# Reshaping a minibinder against a DUF736 protein

The binder covers a surface made mostly of β-strands on a DUF736 domain-containing protein from Hyphomicrobiales. This patch mixes small polar side chains with hydrophobic and charged ones, and the 91-residue minibinder meets it mainly with its second and third helices.

Target: MAVIGEFTTSGNTILGTVRTLTVGFKARLNPIDRTSRDAPDFRVMSGTAEVGAAWKSTSSDGEPYISVKLDDPSFPAPITAALWPSETDGDYALVWSRQKRDG

Starting binder: SPEKRRRAEAILREMRGLIEEYRRHPERADRIFAALVDGLDALWDGDAISDEDAMEFARQLDRIHKNPKGAYENLLAFHRDLRAAVMRTLN

Here is the predicted structure of the unmutated complex.
């Protein structure tokens, strides 16, 4: 697992940066009105580019977090991560873990 | 670049106008603060402020919005500090 971003809240918007060894960008989670149960709670933007979506969720322990999927043609693979509340109210850490795949 | 400076200065002027609207119409706070966040994002998207500054200014706006006592004075300080950060970044 790795922390790949730091985010903060201002009003209803969550904004921050995503940074890995080879990928770095500014990101803003804009809330959207859901049109179905499966629709995301946020659209993830970097400038004018839509780079992902996010869903409010609850862990098995009942802790709230935000599931984030980032994908862009410049990425070698989609980035799946979670925003977890950090020590400062309104702040989040974006935490990535490697997905296991059966071959 | 002169184009970046002109754009950043226009955004800062618009944000200053929003702060004066807040002074006259504090009942419009939710809309005004959303517009201030949009201005901050536009400065950040245009590289007129650093990532660290953008995050700290966003926190500052949220704190002011949630604590309306002295908000006008705090918004003036916010705008002054933001303008200084923009000028340092753009030379």
């Amino acid at each position: 697992m790795a922390v790949i971003g730091e985010f903060t809240t201002s009003g209803n918007t969550i904004l921050g940066t995503v940074r890995t060894l080879t990928v770095g960008f500014k990101a803003r989670l804009n809330p959207i009105d859901r049109t179905s149960r499966d629709a995301p709670d946020f659209r993830v933007m970097s400038g004018t580019a839509e780079v992902g979506a996010a869903w409010k969720s609850t862990s098995s322990d009942g802790e709230p977090y935000i599931s984030v999927k980032l994908d862009d043609p410049s990425f070698p693979a989609p980035i799946t991560a979670a925003l977890w509340p950090s020590e400062t109210d309104g702040d989040y850490a974006l935490v990535w873990s490697r997905q296991k795949r059966d071959g | 670049s002169p184009e970046k400076r002109r754009r950043a200065e226009a955004i800062l002027r618009e944000m200053r106008g929003l702060i004066e609207e807040y002074r006259r119409h504090p009942e419009r706070a939710d809309r005004i603060f959303a517009a201030l966040v949009d201005g901050l994002d536009a400065l950040w998207d245009g590289d007129a402020i650093s990532d660290e500054d953008a995050m700290e200014f966003a926190r500052q706006l949220d704190r002011i919005h949630k604590n309306p006592k002295g908000a006008y004075e705090n918004l003036l300080a916010f705008h002054r500090d933001l303008r200084a950060a923009v000028m340092r970044t753009l030379n």

All structures and binding outcomes here are computed, and none has been tested experimentally. Every change is in the binder, and each mutant is compared with the baseline, the best design so far.

## R59L

R59, in helix 3, packs against and hydrogen-bonds to target T8 and forms a salt bridge with target D91. Can leucine stand in? The change is expected to reduce affinity sharply, and no reliable complex emerges. Leucine can make neither polar interaction, which probably explains the loss.

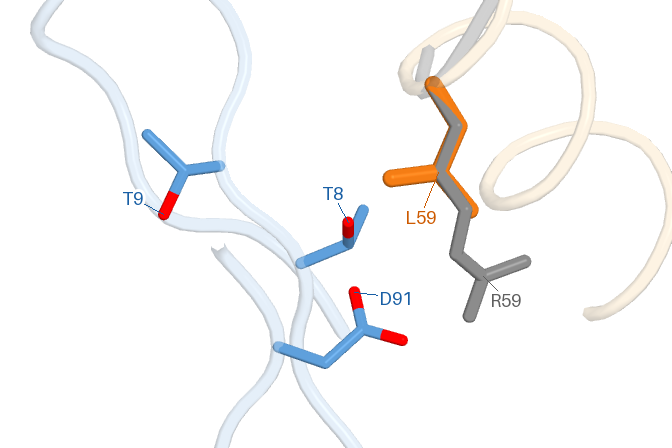
R59L overlaid on the baseline pose near target T8, T9 and D91, with the old side chain gray, the new one orange and target residues blue. Throughout, dashed lines are the polar contacts of just the one model drawn; the text counts only contacts that most of the models share.

## A58K/L61A

In helix 3, A58 rests on target L15 and makes a backbone hydrogen bond to target S10, which L61 grazes. What do lysine and alanine do here? The mutant is a far poorer predicted binder, with uncertain placement. Lysine may crowd a tight spot, though neither change is tested alone.

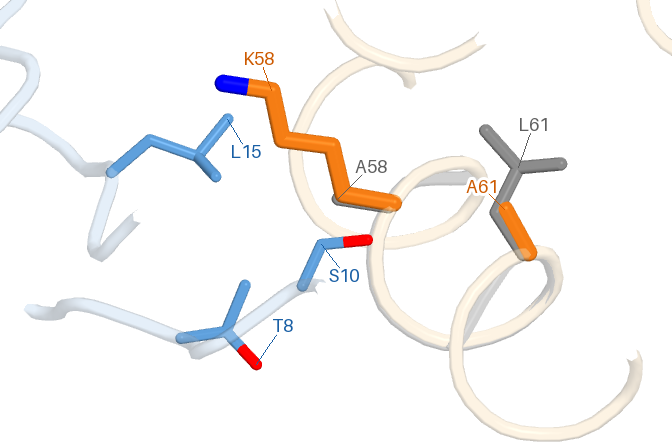
A58K/L61A overlaid on the baseline pose near target T8, S10 and L15.

## W44K/D62L

W44, in helix 2, lies across target L15, G16, T17 and K26, with a backbone hydrogen bond to K26. D62, in helix 3, contacts target T9 and S10 and hydrogen-bonds to the target's G11 backbone. Can both be replaced? The predicted effect is strongly negative, leaving no dependable pose. Losing the broad ring, the hydrogen-bonding carboxylate or both could be responsible.

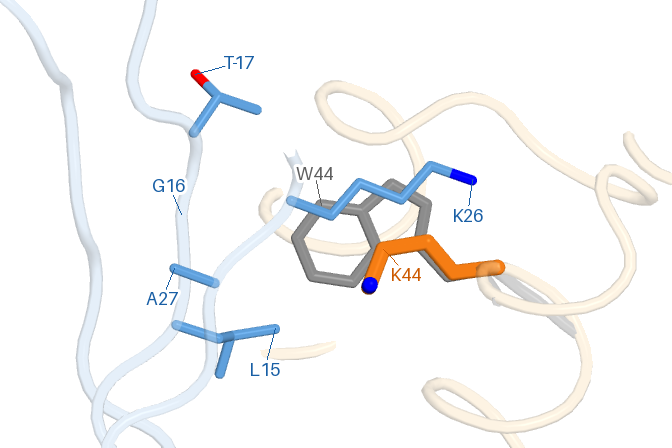
W44K overlaid on the baseline pose near target L15, G16, T17 and K26.

## V37N/D62N

V37, in helix 2, only brushes target S10, while D62 holds the target's T9–G11 stretch. How do asparagines fare? They are predicted to weaken binding. N37 hydrogen-bonds to target S10 and G11, but N62 merely skims target D89, with which binder K66 now forms a salt bridge. A58 and R59 lose their hydrogen bonds, so the new contacts seem not to repay helix 3's losses.

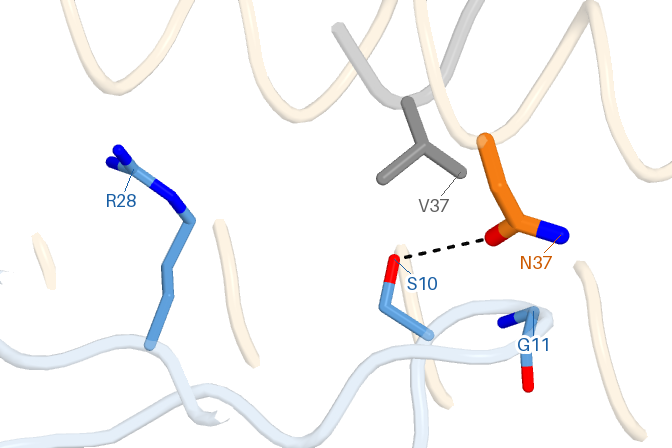
V37N beside target S10, G11 and R28.

## V37I/M55E

V37 sits lightly against target S10, and M55, in helix 3, packs along target E6, F7 and T8. Do isoleucine and glutamate fit? The mutant comes out far behind in the prediction and has no trustworthy pose. Repulsion between E55 and target E6 is a plausible contributor.

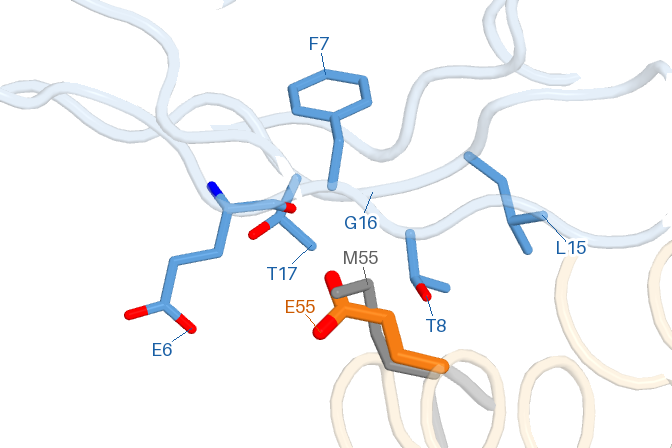
M55E overlaid on the baseline pose near target E6, F7 and T8.

## M55L/R59H

M55 and R59 both contact target T8, and R59 also reaches target D91. What if both are shortened? Predicted affinity drops steeply, and the docking is unreliable. Branched leucine may fit the strand less well, and histidine probably lacks arginine's reach and charge.

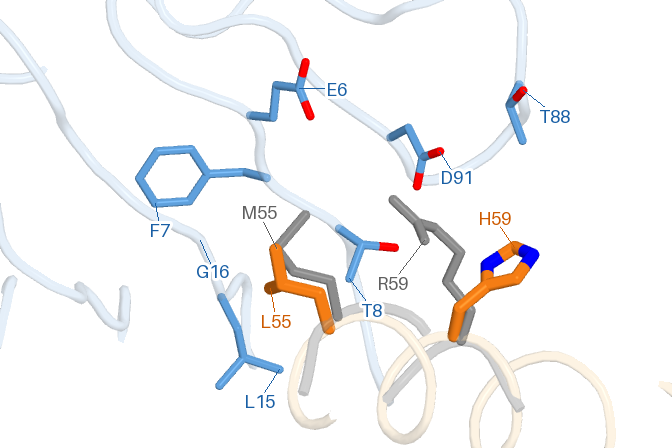
M55L/R59H beside target E6, F7, T8 and D91.

## V37E/D62H

V37 and D62 both lie by target S10, with D62 bonded to the target's G11 backbone. Do glutamate and histidine suit this region? The predicted effect is heavily negative, with no convincing complex. Histidine may fail to reproduce that bond, but E37 could share the blame.

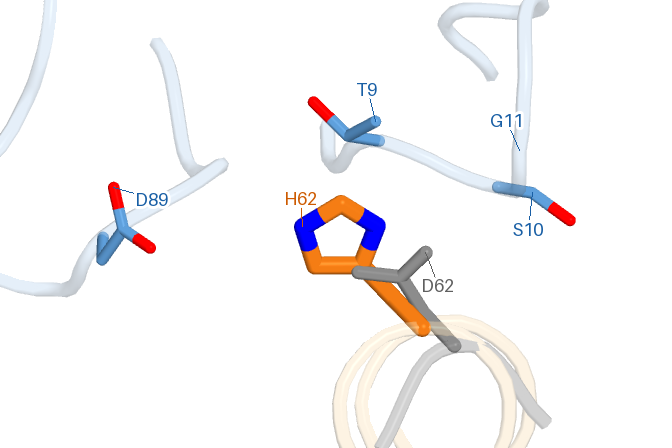
D62H beside target T9, S10 and G11.

## A10R/V37L

A10, in helix 1, has no stable target contact, and V37 just reaches target S10. What do larger side chains bring? They are expected to enhance affinity, and the mutant becomes the baseline. L37 packs against target S10 and T13, while R10 stays off the interface. Leucine's extra reach is the likelier cause, though it is not isolated.

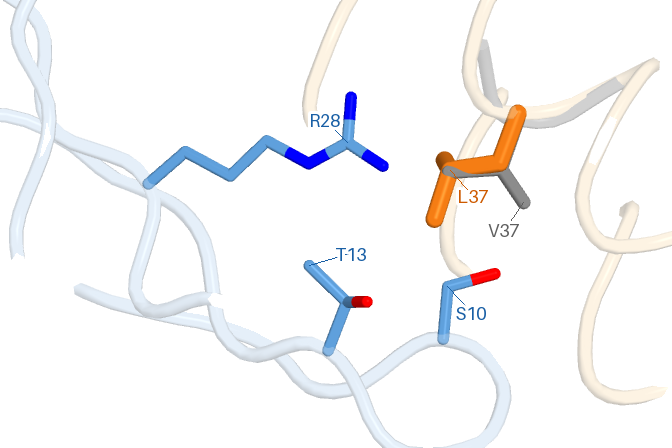
V37L beside target S10, T13 and R28.

## L37V/W44L

L37 rests on target S10 and T13, and W44 on target L15, G16 and K26. Can smaller hydrophobic residues serve? This is a much poorer predicted binder, without a credible pose. The starting design docks with V37, so suspicion falls mainly on losing tryptophan's broad surface.

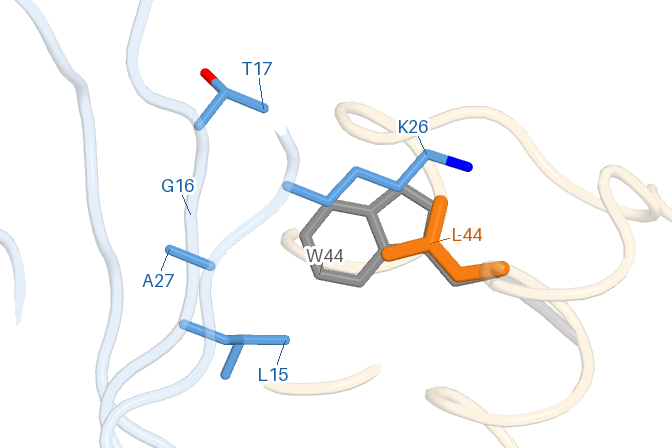
W44L overlaid on the baseline pose near target L15, G16 and K26.

## R28K

The binder's own R28 sits in a loop and makes no lasting target contact. Does lysine make a difference? The predicted effect is about neutral, and the baseline stays. K28 also lies off the interface and keeps the positive charge.

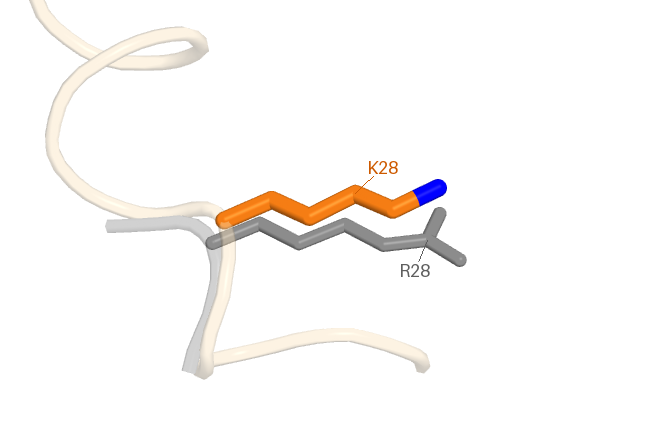
R28K in the binder, with no target residue near enough to draw.

## D45N/H65Q

D45, in helix 2, grazes target K26 and G47, while H65, in helix 3, has no consistent contact. What happens with two amides? The mutant comes out ahead in the prediction and is the new baseline. N45 keeps the same light contacts, and Q65 brushes target G11. D62 regains packing on target T9, while D41 loses packing on target R28. These small shifts do not clearly explain the gain.

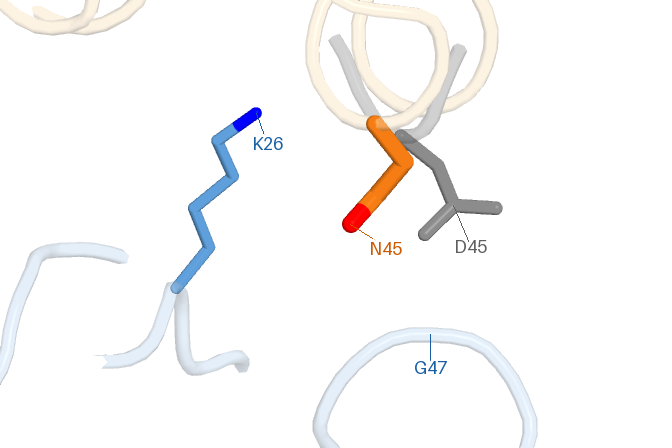
D45N beside target K26 and G47.

## D41E/W44T

In helix 2, D41 forms a salt bridge with target R28, and W44 covers target L15–T17 and K26. Can glutamate and threonine take over? They are predicted to weaken binding greatly, leaving the pose in doubt. Glutamate preserves the charge, so the small threonine seems the likelier problem.

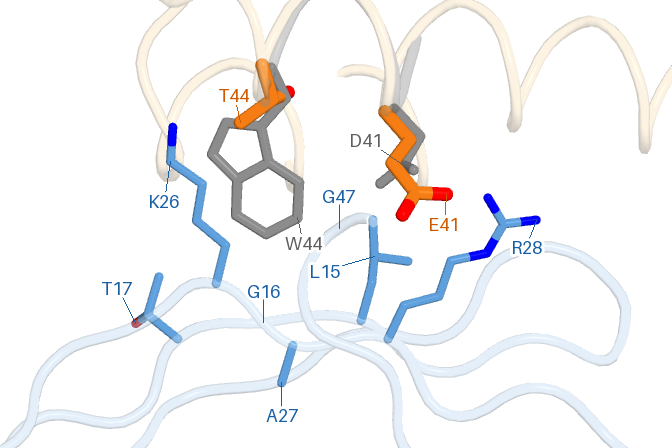
D41E/W44T overlaid on the baseline pose near target L15, K26 and R28.

## W44Y/A58V

W44 and A58 both press on target L15. Are tyrosine and valine close enough substitutes? The mutant falls far behind in the prediction, with no settled binding mode. Tyrosine may cover too little surface, or valine may need too much room.

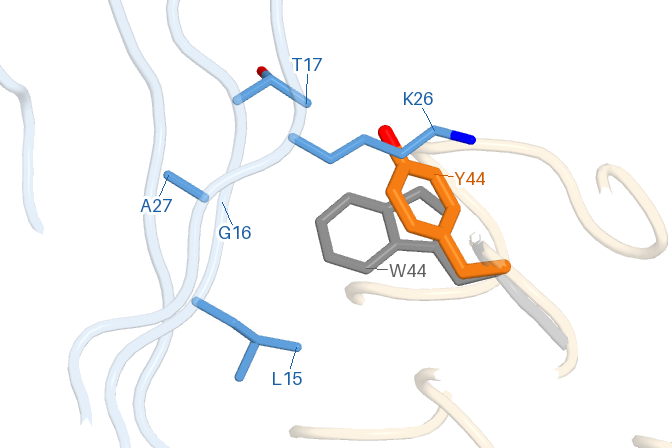
W44Y overlaid on the baseline pose near target L15, G16, T17 and K26.

## L37A

In this baseline, L37 packs against target S10, T13 and R28. Is a methyl group enough? The change is expected to reduce affinity greatly, and the complex becomes uncertain. Alanine probably leaves a gap that leucine fills and valine partly fills.

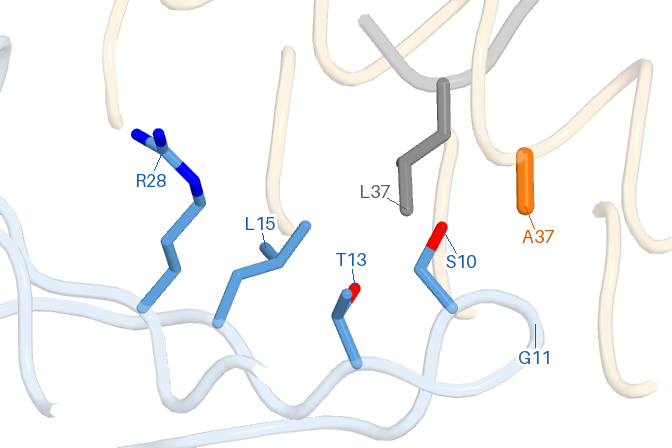
L37A beside target S10, T13 and R28.

## D41I

D41 pairs with the charge of target R28. What does isoleucine do in its place? The change is predicted to strengthen binding and joins the baseline. I41 packs on target R28, which loses its salt bridges to both D41 and binder D38. Arginine's long hydrocarbon stem may offer more as a packing surface than its tip does in exposed ion pairs.

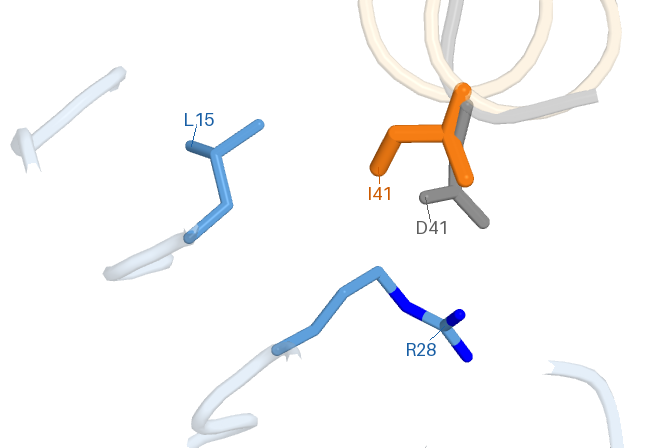
D41I beside target L15 and R28.

## R59S/Q65D

R59 engages target T8 and D91, and Q65 skims target G11. How do serine and aspartate compare? The mutant is a poorer predicted binder. S59 hardly reaches target T8, D65 makes no stable contact, and M55 slips from target E6 and F7 toward G16. Losing arginine's polar contacts may let helix 3 shift.

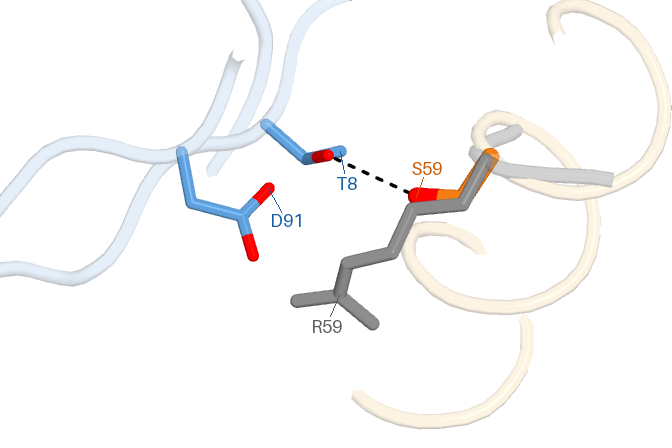
R59S beside target T8 and D91.

## L37V/I41V

L37 packs on target S10 and T13, and I41 on target R28. What do two valines do? Predicted binding is essentially unchanged, so the baseline stands. V37 only brushes those target residues, V41 still packs on R28, and binder D38 recovers its salt bridge to it, perhaps offsetting the looser fit.

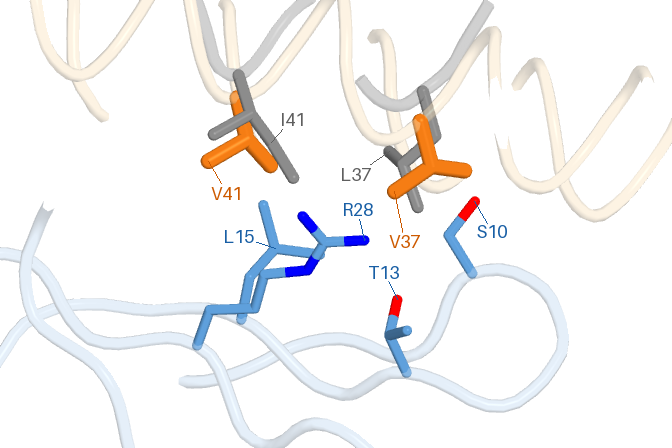
L37V/I41V beside target S10, T13, L15 and R28.

## What this target wants from a binder

The best design carries A10R/V37L/D41I/D45N/H65Q. It is a far better predicted binder than the start, with a confidently modelled interface.

Final binder: SPEKRRRAERILREMRGLIEEYRRHPERADRIFAALLDGLIALWNGDAISDEDAMEFARQLDRIQKNPKGAYENLLAFHRDLRAAVMRTLN

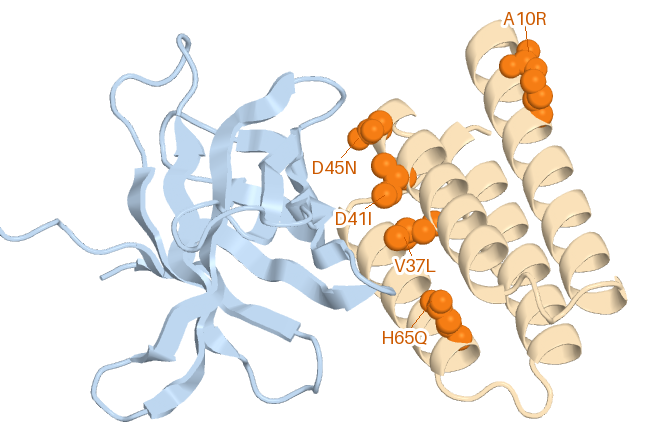
The final complex, with the target pale blue, the binder pale orange and side chains that differ from the start as orange spheres.

On helix 2, the predictions favor hydrophobic packing: leucine at 37 against target S10 and T13, isoleucine at 41 against target R28, and tryptophan at 44 over target L15, G16 and K26. A pair of valines at 37 and 41 does about as well. In the following loop, D47 pairs with target K26, and on helix 3, D51 rests on target T17, though neither position is varied.

Helix 3 fares best with flexible methionine at 55 along target E6–T8, small alanine at 58 against target L15, long, positive arginine at 59 for target T8 and D91, and aspartate at 62 for the target's G11 backbone. The amides at 45 and 65 are favored as a pair.

The predictions argue against alanine at 37 and leucine at 59, each tested alone. They also discourage replacing W44, M55 or D62, or enlarging A58, although that evidence comes only from paired changes.